Interviewer: Which surface of the target does this minibinder cover?

Designer: On the ThiamineS protein from Hippea, it covers a partly hydrophobic strand face, neighbouring loops and the glycine-rich tail. All structures and binding effects here are computed, and would need confirming by experiment.

Interviewer: The target is: MVKISFYTLFRLDLGIKDITLEIDKEISLEKLLLLAERKIGKKFTYKLIENGKLLNTAIVLVNGKNVHHLEGLKTLIKNGDKIDLFPPGGGG

The starting binder is: LRYLLRDLIRLSAPVPSEDARRLRRAARRVLRSGRYTERALRRIYRLAYRVARKTGDEEIEATAQAFKEALEMQAGMTGLEEIEAEEDAAQ

Predicted complex (target, then binder):
Amino acid sequence: MVKISFYTLFRLDLGIKDITLEIDKEISLEKLLLLAERKIGKKFTYKLIENGKLLNTAIVLVNGKNVHHLEGLKTLIKNGDKIDLFPPGGGG
Amino acid sequence: LRYLLRDLIRLSAPVPSEDARRLRRAARRVLRSGRYTERALRRIYRLAYRVARKTGDEEIEATAQAFKEALEMQAGMTGLEEIEAEEDAAQ
């Protein structure tokens, strides 16, 4: 299971604390986020991604590490991973 | 930084420690004054790190890490790992 947690403005706008997803094999962070949209029935990735890239002020943590220091949207996610989403605008 | 400070206050509210009370007080002072000085932000991070370590609370840990990332990326602050090392050594 992959756990995805929503913080700051995401928590307010979506009304969701977290969700879990089961994946059969490693997938990119981008694909994982799209699967999350399908599961919750609400769009949120537009607040994180512009022109195919993560926004500079968005903070996405994979197991506590900011993906800007990893492979960004290409970062591979596997079962057991924890994803924390902090959208832009809340942190200044 | 504003919403991260609000979340640190909210998430630490049920924690009965003096450090959590100090964290909330420091964060509220910055929010009320609008004065985001480097010294105040470093103190908030130190307290958030300490509370996260003592409680093991997953949300406090994630929010403290996001706060650190925001300070580094948006405010250009450095030396936050030294705060972590100091707190780790003080256990």

How do they meet?

Designer: The binder's N-terminus and first helix lie against target Thr8, Leu9, Phe86 and the tail. Its fourth helix crosses target Tyr7, Ile59, Leu61 and Phe86.

Interviewer: Estimate whether L1S improves, impairs or maintains binding.

Designer: It likely improves it, and becomes the running best. At the binder's tip, Leu1 makes backbone hydrogen bonds to target Gly90 and Gly91, whereas serine has no lasting partner. The contacts don't explain the gain.

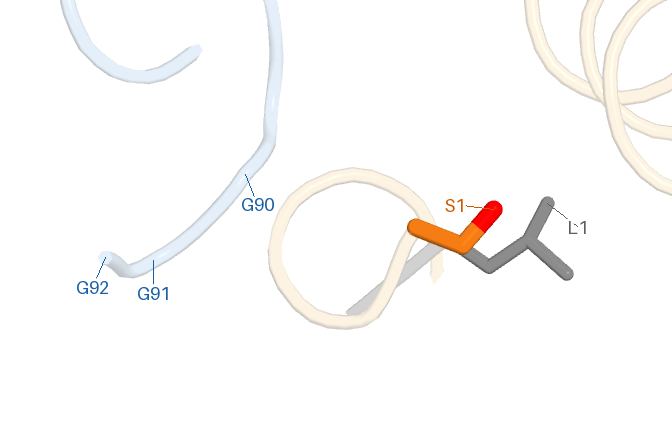
L1S beside target Gly90, Gly91 and Gly92, with the old side chain gray, the new orange and target residues blue. Throughout, dashed lines are the polar contacts of just the one model drawn; the description keeps to bonds found in a majority of the models.

Interviewer: Would dropping Q65M mean missing a better binder?

Designer: No, predicted binding declines sharply. Gln65, on the binder's fourth helix, rests against target Leu61. Methionine, though more hydrophobic, only grazes it.

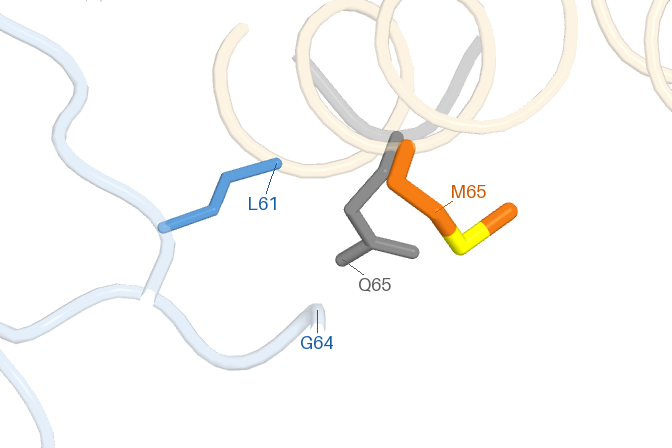
Q65M near target Leu61 and Gly64.

Interviewer: After Y3H/A66G, how well does it bind?

Designer: Probably far less well. Histidine keeps the tyrosine's contacts with target Thr8 and Leu9 but loses Gly89. Glycine removes the methyl lying against target Ile59 and Phe86, and may loosen the helix. Either replacement could be responsible.

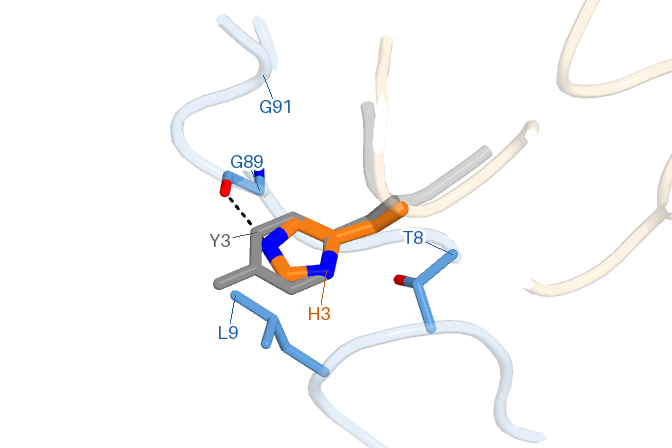
Y3H near target Thr8, Leu9 and Gly89.

Interviewer: Tell me plainly whether D7F/E59P helps or harms.

Designer: It harms predicted binding badly, leaving no reliable bound arrangement. Binder Asp7 normally hydrogen-bonds to the target's Thr8 backbone, while binder Glu59 meets target Tyr7 and pairs with Arg11. Proline could distort the fourth helix, but this mutant can't separate the replacements.

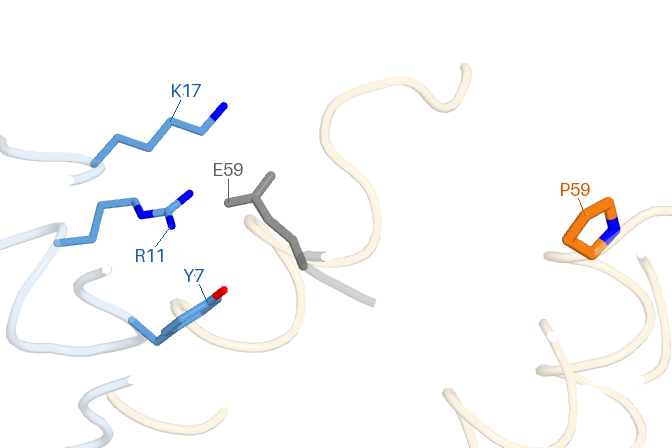
E59P overlaid on the earlier pose, near target Tyr7, Arg11 and Lys17.

Interviewer: Is binding preserved in Q65A/A66G?

Designer: No, it's predicted to be greatly reduced. Both residues shrink, leaving only faint contact with target Ile59, Leu61 and Phe86. The helix probably covers this hydrophobic patch too thinly.

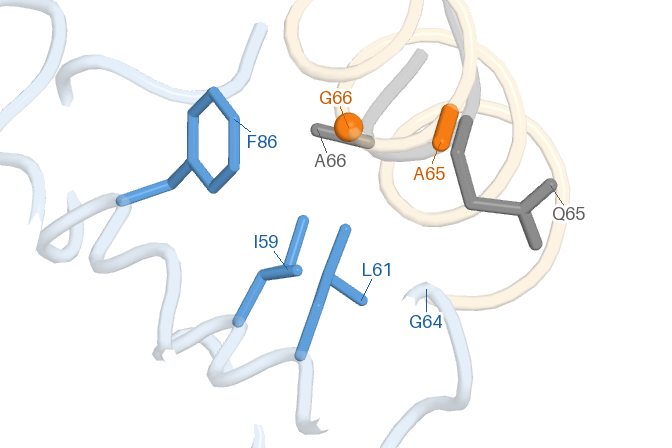
Q65A/A66G near target Ile59, Leu61 and Phe86.

Interviewer: What happens when the binder carries Q65M/A66L?

Designer: Binding probably deteriorates severely, and the binder's placement becomes uncertain. Leucine may crowd target Ile59 and Phe86 where alanine fits, but Q65M is already costly alone.

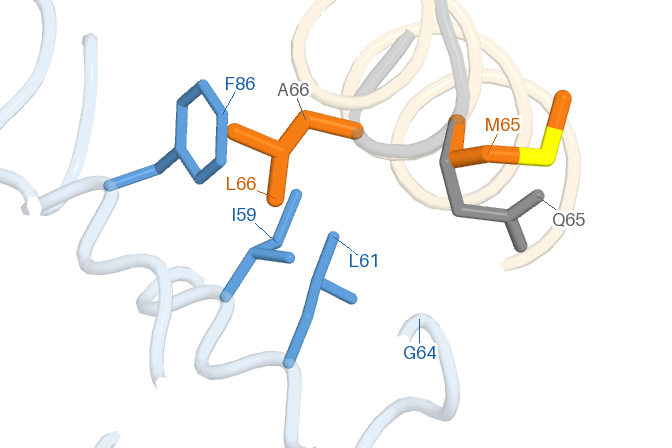
Q65M/A66L overlaid on the earlier pose, near target Ile59, Leu61 and Phe86.

Interviewer: What's your estimate for Y3F/Q65L?

Designer: It likely impairs binding. Phenylalanine retains the tyrosine's partners and adds target Gly90, while binder position 65 shifts from target Leu61 to Gly64. Leaving Leu61 may be the cost, though neither replacement is isolated.

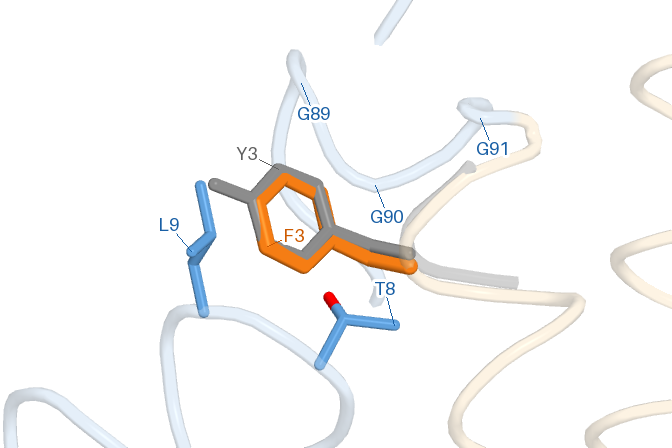
Y3F near target Thr8, Leu9, Gly89 and Gly90.

Interviewer: I'm tempted to drop D7F alone. Would I miss a better binder?

Designer: Yes, it's predicted to bind better, and joins L1S in the running best. The first helix trades its hydrogen bond to target Thr8 for a ring against target Tyr7, Thr8 and Arg11. Broader packing apparently outweighs that bond. This also points to proline as the problem in D7F/E59P.

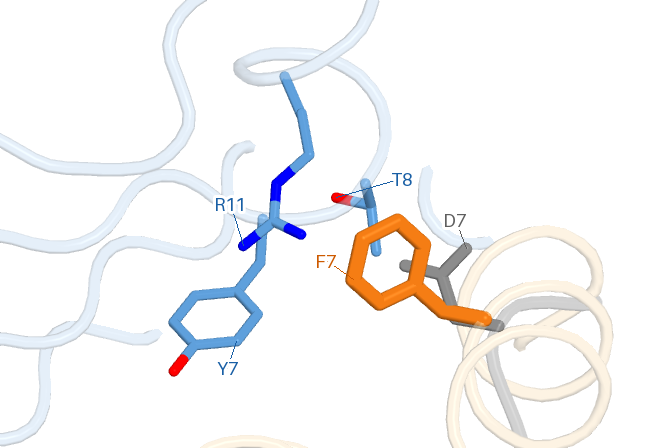
D7F near target Tyr7, Thr8 and Arg11.

Interviewer: How well does it bind after F7E/E69L?

Designer: Probably much less well, with no dependable complex predicted. The mutant removes the new ring and binder Glu69, which lies against target Ile59 and hydrogen-bonds to Asn66 and His69. Leucine's side chain can't make those bonds, but either loss could matter.

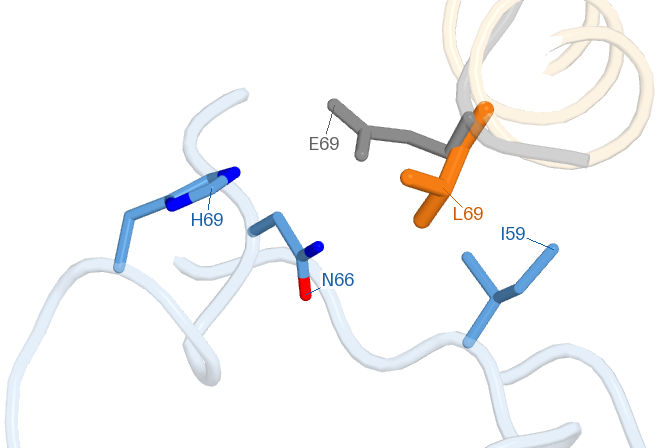
E69L near target Ile59, Asn66 and His69.

Interviewer: Does T63Y help or harm?

Designer: It harms modelled binding greatly, and no convincing placement emerges. Thr63, on the binder's fourth helix, touches target Phe86, where tyrosine is presumably too bulky.

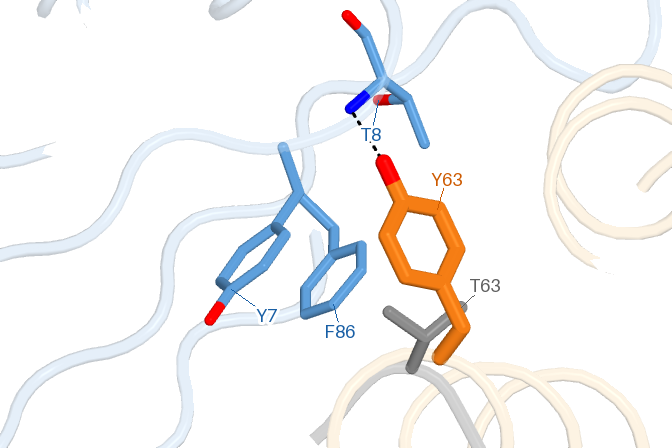
T63Y near target Tyr7, Thr8 and Phe86.

Interviewer: Does L4A preserve binding?

Designer: No, predicted binding is reduced. Leu4 reaches from the binder's first helix to target Phe86. Alanine touches target Gly91 instead, and seems too short to reach the ring.

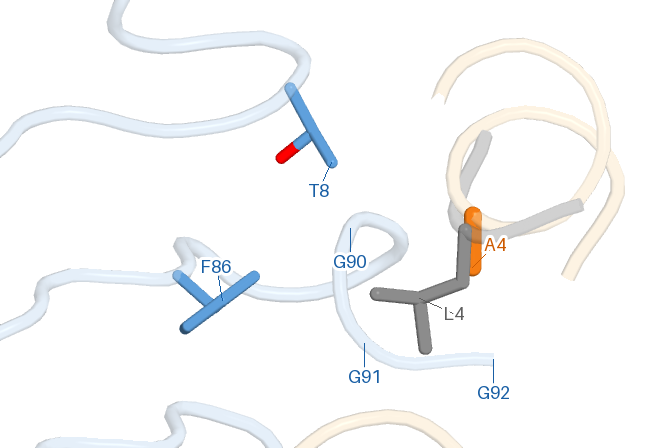
L4A near target Thr8, Phe86 and Gly91.

Interviewer: What happens with L4K?

Designer: Binding probably deteriorates steeply. Lysine only brushes target Thr8 and Phe86, and the fourth helix loses some packing too. A charged tip seems ill suited to this hydrophobic spot.

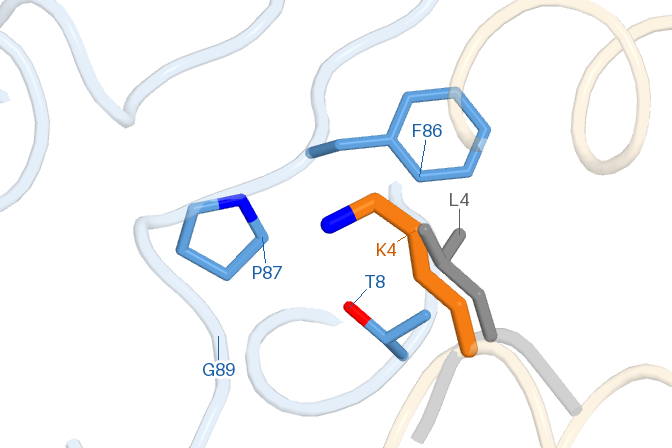
L4K near target Thr8, Phe86 and Pro87.

Interviewer: Estimate the effect of R6I/T63V.

Designer: It likely improves binding, and both replacements enter the running best. Valine swaps threonine's hydroxyl for a methyl, keeping target Phe86 and adding Tyr7. Binder position 6 makes no persistent contact either way, yet its neighbours Tyr3 and Phe7 now reach target Leu12. Valine offers the more direct explanation, but isoleucine may contribute.

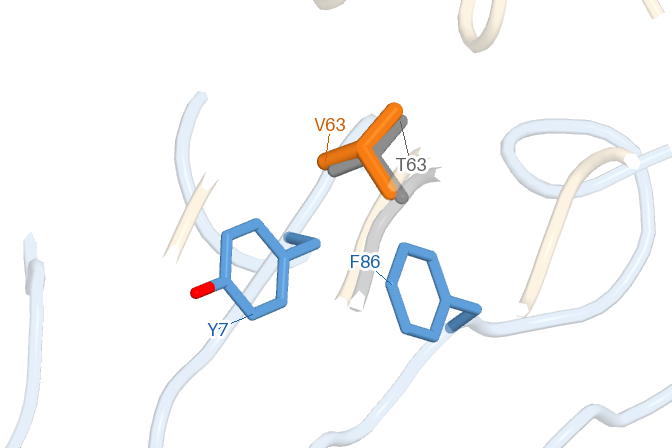
T63V near target Tyr7 and Phe86.

Interviewer: Would I miss a better binder by dropping E58D/A66D?

Designer: No, expected binding falls drastically, with no trustworthy bound structure. Shortening binder Glu58 may break its salt bridge to target Lys3, while replacing binder Ala66 would push charge against target Ile59 and Phe86. Their shares are unknown.

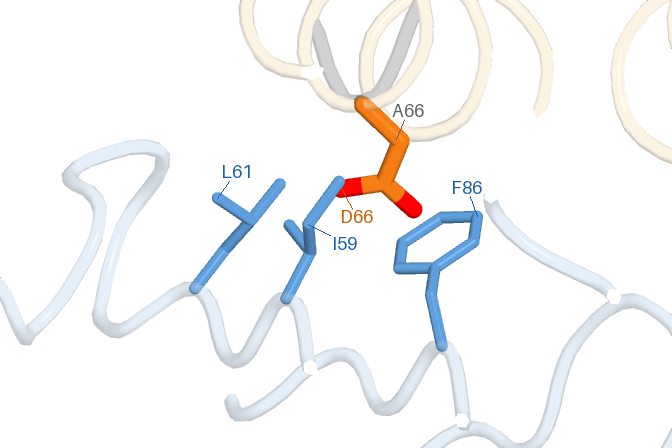
A66D overlaid on the earlier pose, near target Ile59, Leu61 and Phe86.

Interviewer: After F7L, how well does it bind?

Designer: Probably far less well. Leucine keeps target Tyr7 but loses Thr8, Arg11 and Leu12, and binder Tyr3 and Leu4 also lose contacts. The broad ring seems to matter beyond hydrophobicity alone.

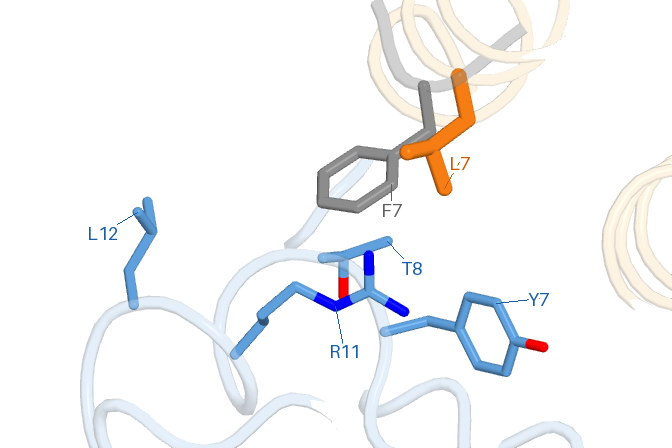
F7L near target Tyr7, Thr8, Arg11 and Leu12.

Interviewer: Plainly, does S1L help or harm?

Designer: It harms predicted binding. Binder Ser1 now touches target Gly92, while the restored leucine finds no stable partner. That agrees with the earlier preference for serine.

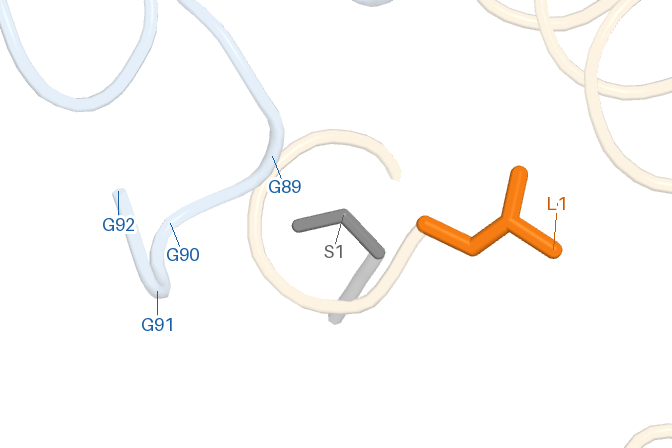
S1L near target Gly89 through Gly92.

Interviewer: Is binding preserved with E69K?

Designer: No, computed binding is much reduced. Lysine still touches target Asn66 but loses glutamate's hydrogen bond to it and the packing against Ile59. Binder Gln65 also leaves target Leu61. The site appears to prefer a hydrogen-bond acceptor.

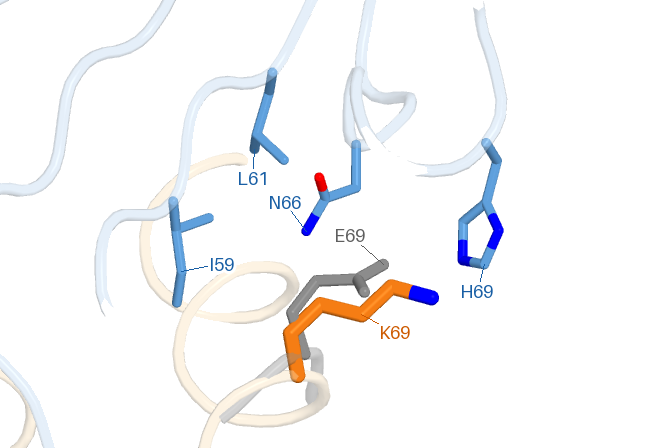
E69K near target Ile59, Leu61, Asn66 and His69.

Interviewer: Which design is best overall?

Designer: L1S/R6I/D7F/T63V, predicted to bind far better than the start, with a confidently modelled interface: SRYLLIFLIRLSAPVPSEDARRLRRAARRVLRSGRYTERALRRIYRLAYRVARKTGDEEIEAVAQAFKEALEMQAGMTGLEEIEAEEDAAQ

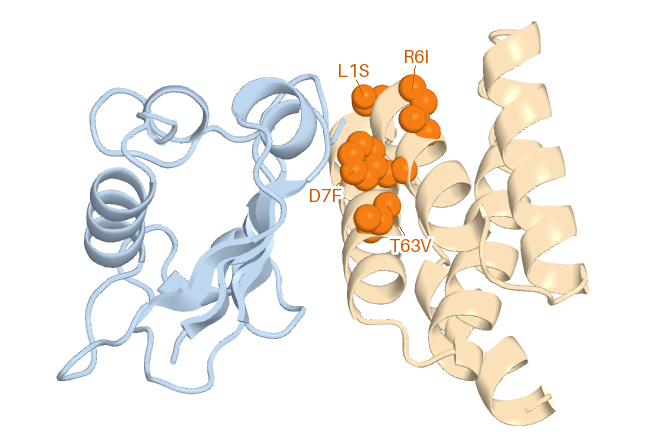
The final complex, target pale blue and binder pale orange, with side chains that differ from the start as orange spheres.

Interviewer: What does this target want from a binder?

Designer: The predictions favor close hydrophobic packing with polar edges. On the binder's first helix, that means aromatic Phe7 against target Tyr7, Thr8, Arg11 and Leu12, hydrophobic Leu4 against target Phe86, and probably Tyr3 beside target Leu9. Serine is preferred to leucine at the tip.

On the fourth helix, they favor compact, nonpolar Val63 and Ala66 over target Phe86, Gln65 against target Leu61, and Glu69 bonding to target Asn66. Acidic binder Glu58 and Glu59 pair with target Lys3, Arg11 and Lys17, though neither is varied alone.

They argue against shrinking or charging binder position 4, losing the ring at 7, a bulky ring at 63, methionine at 65 and positive charge at 69. Less certainly, since the evidence comes from paired replacements, they disfavor proline at 59 and glycine, leucine or aspartate at 66.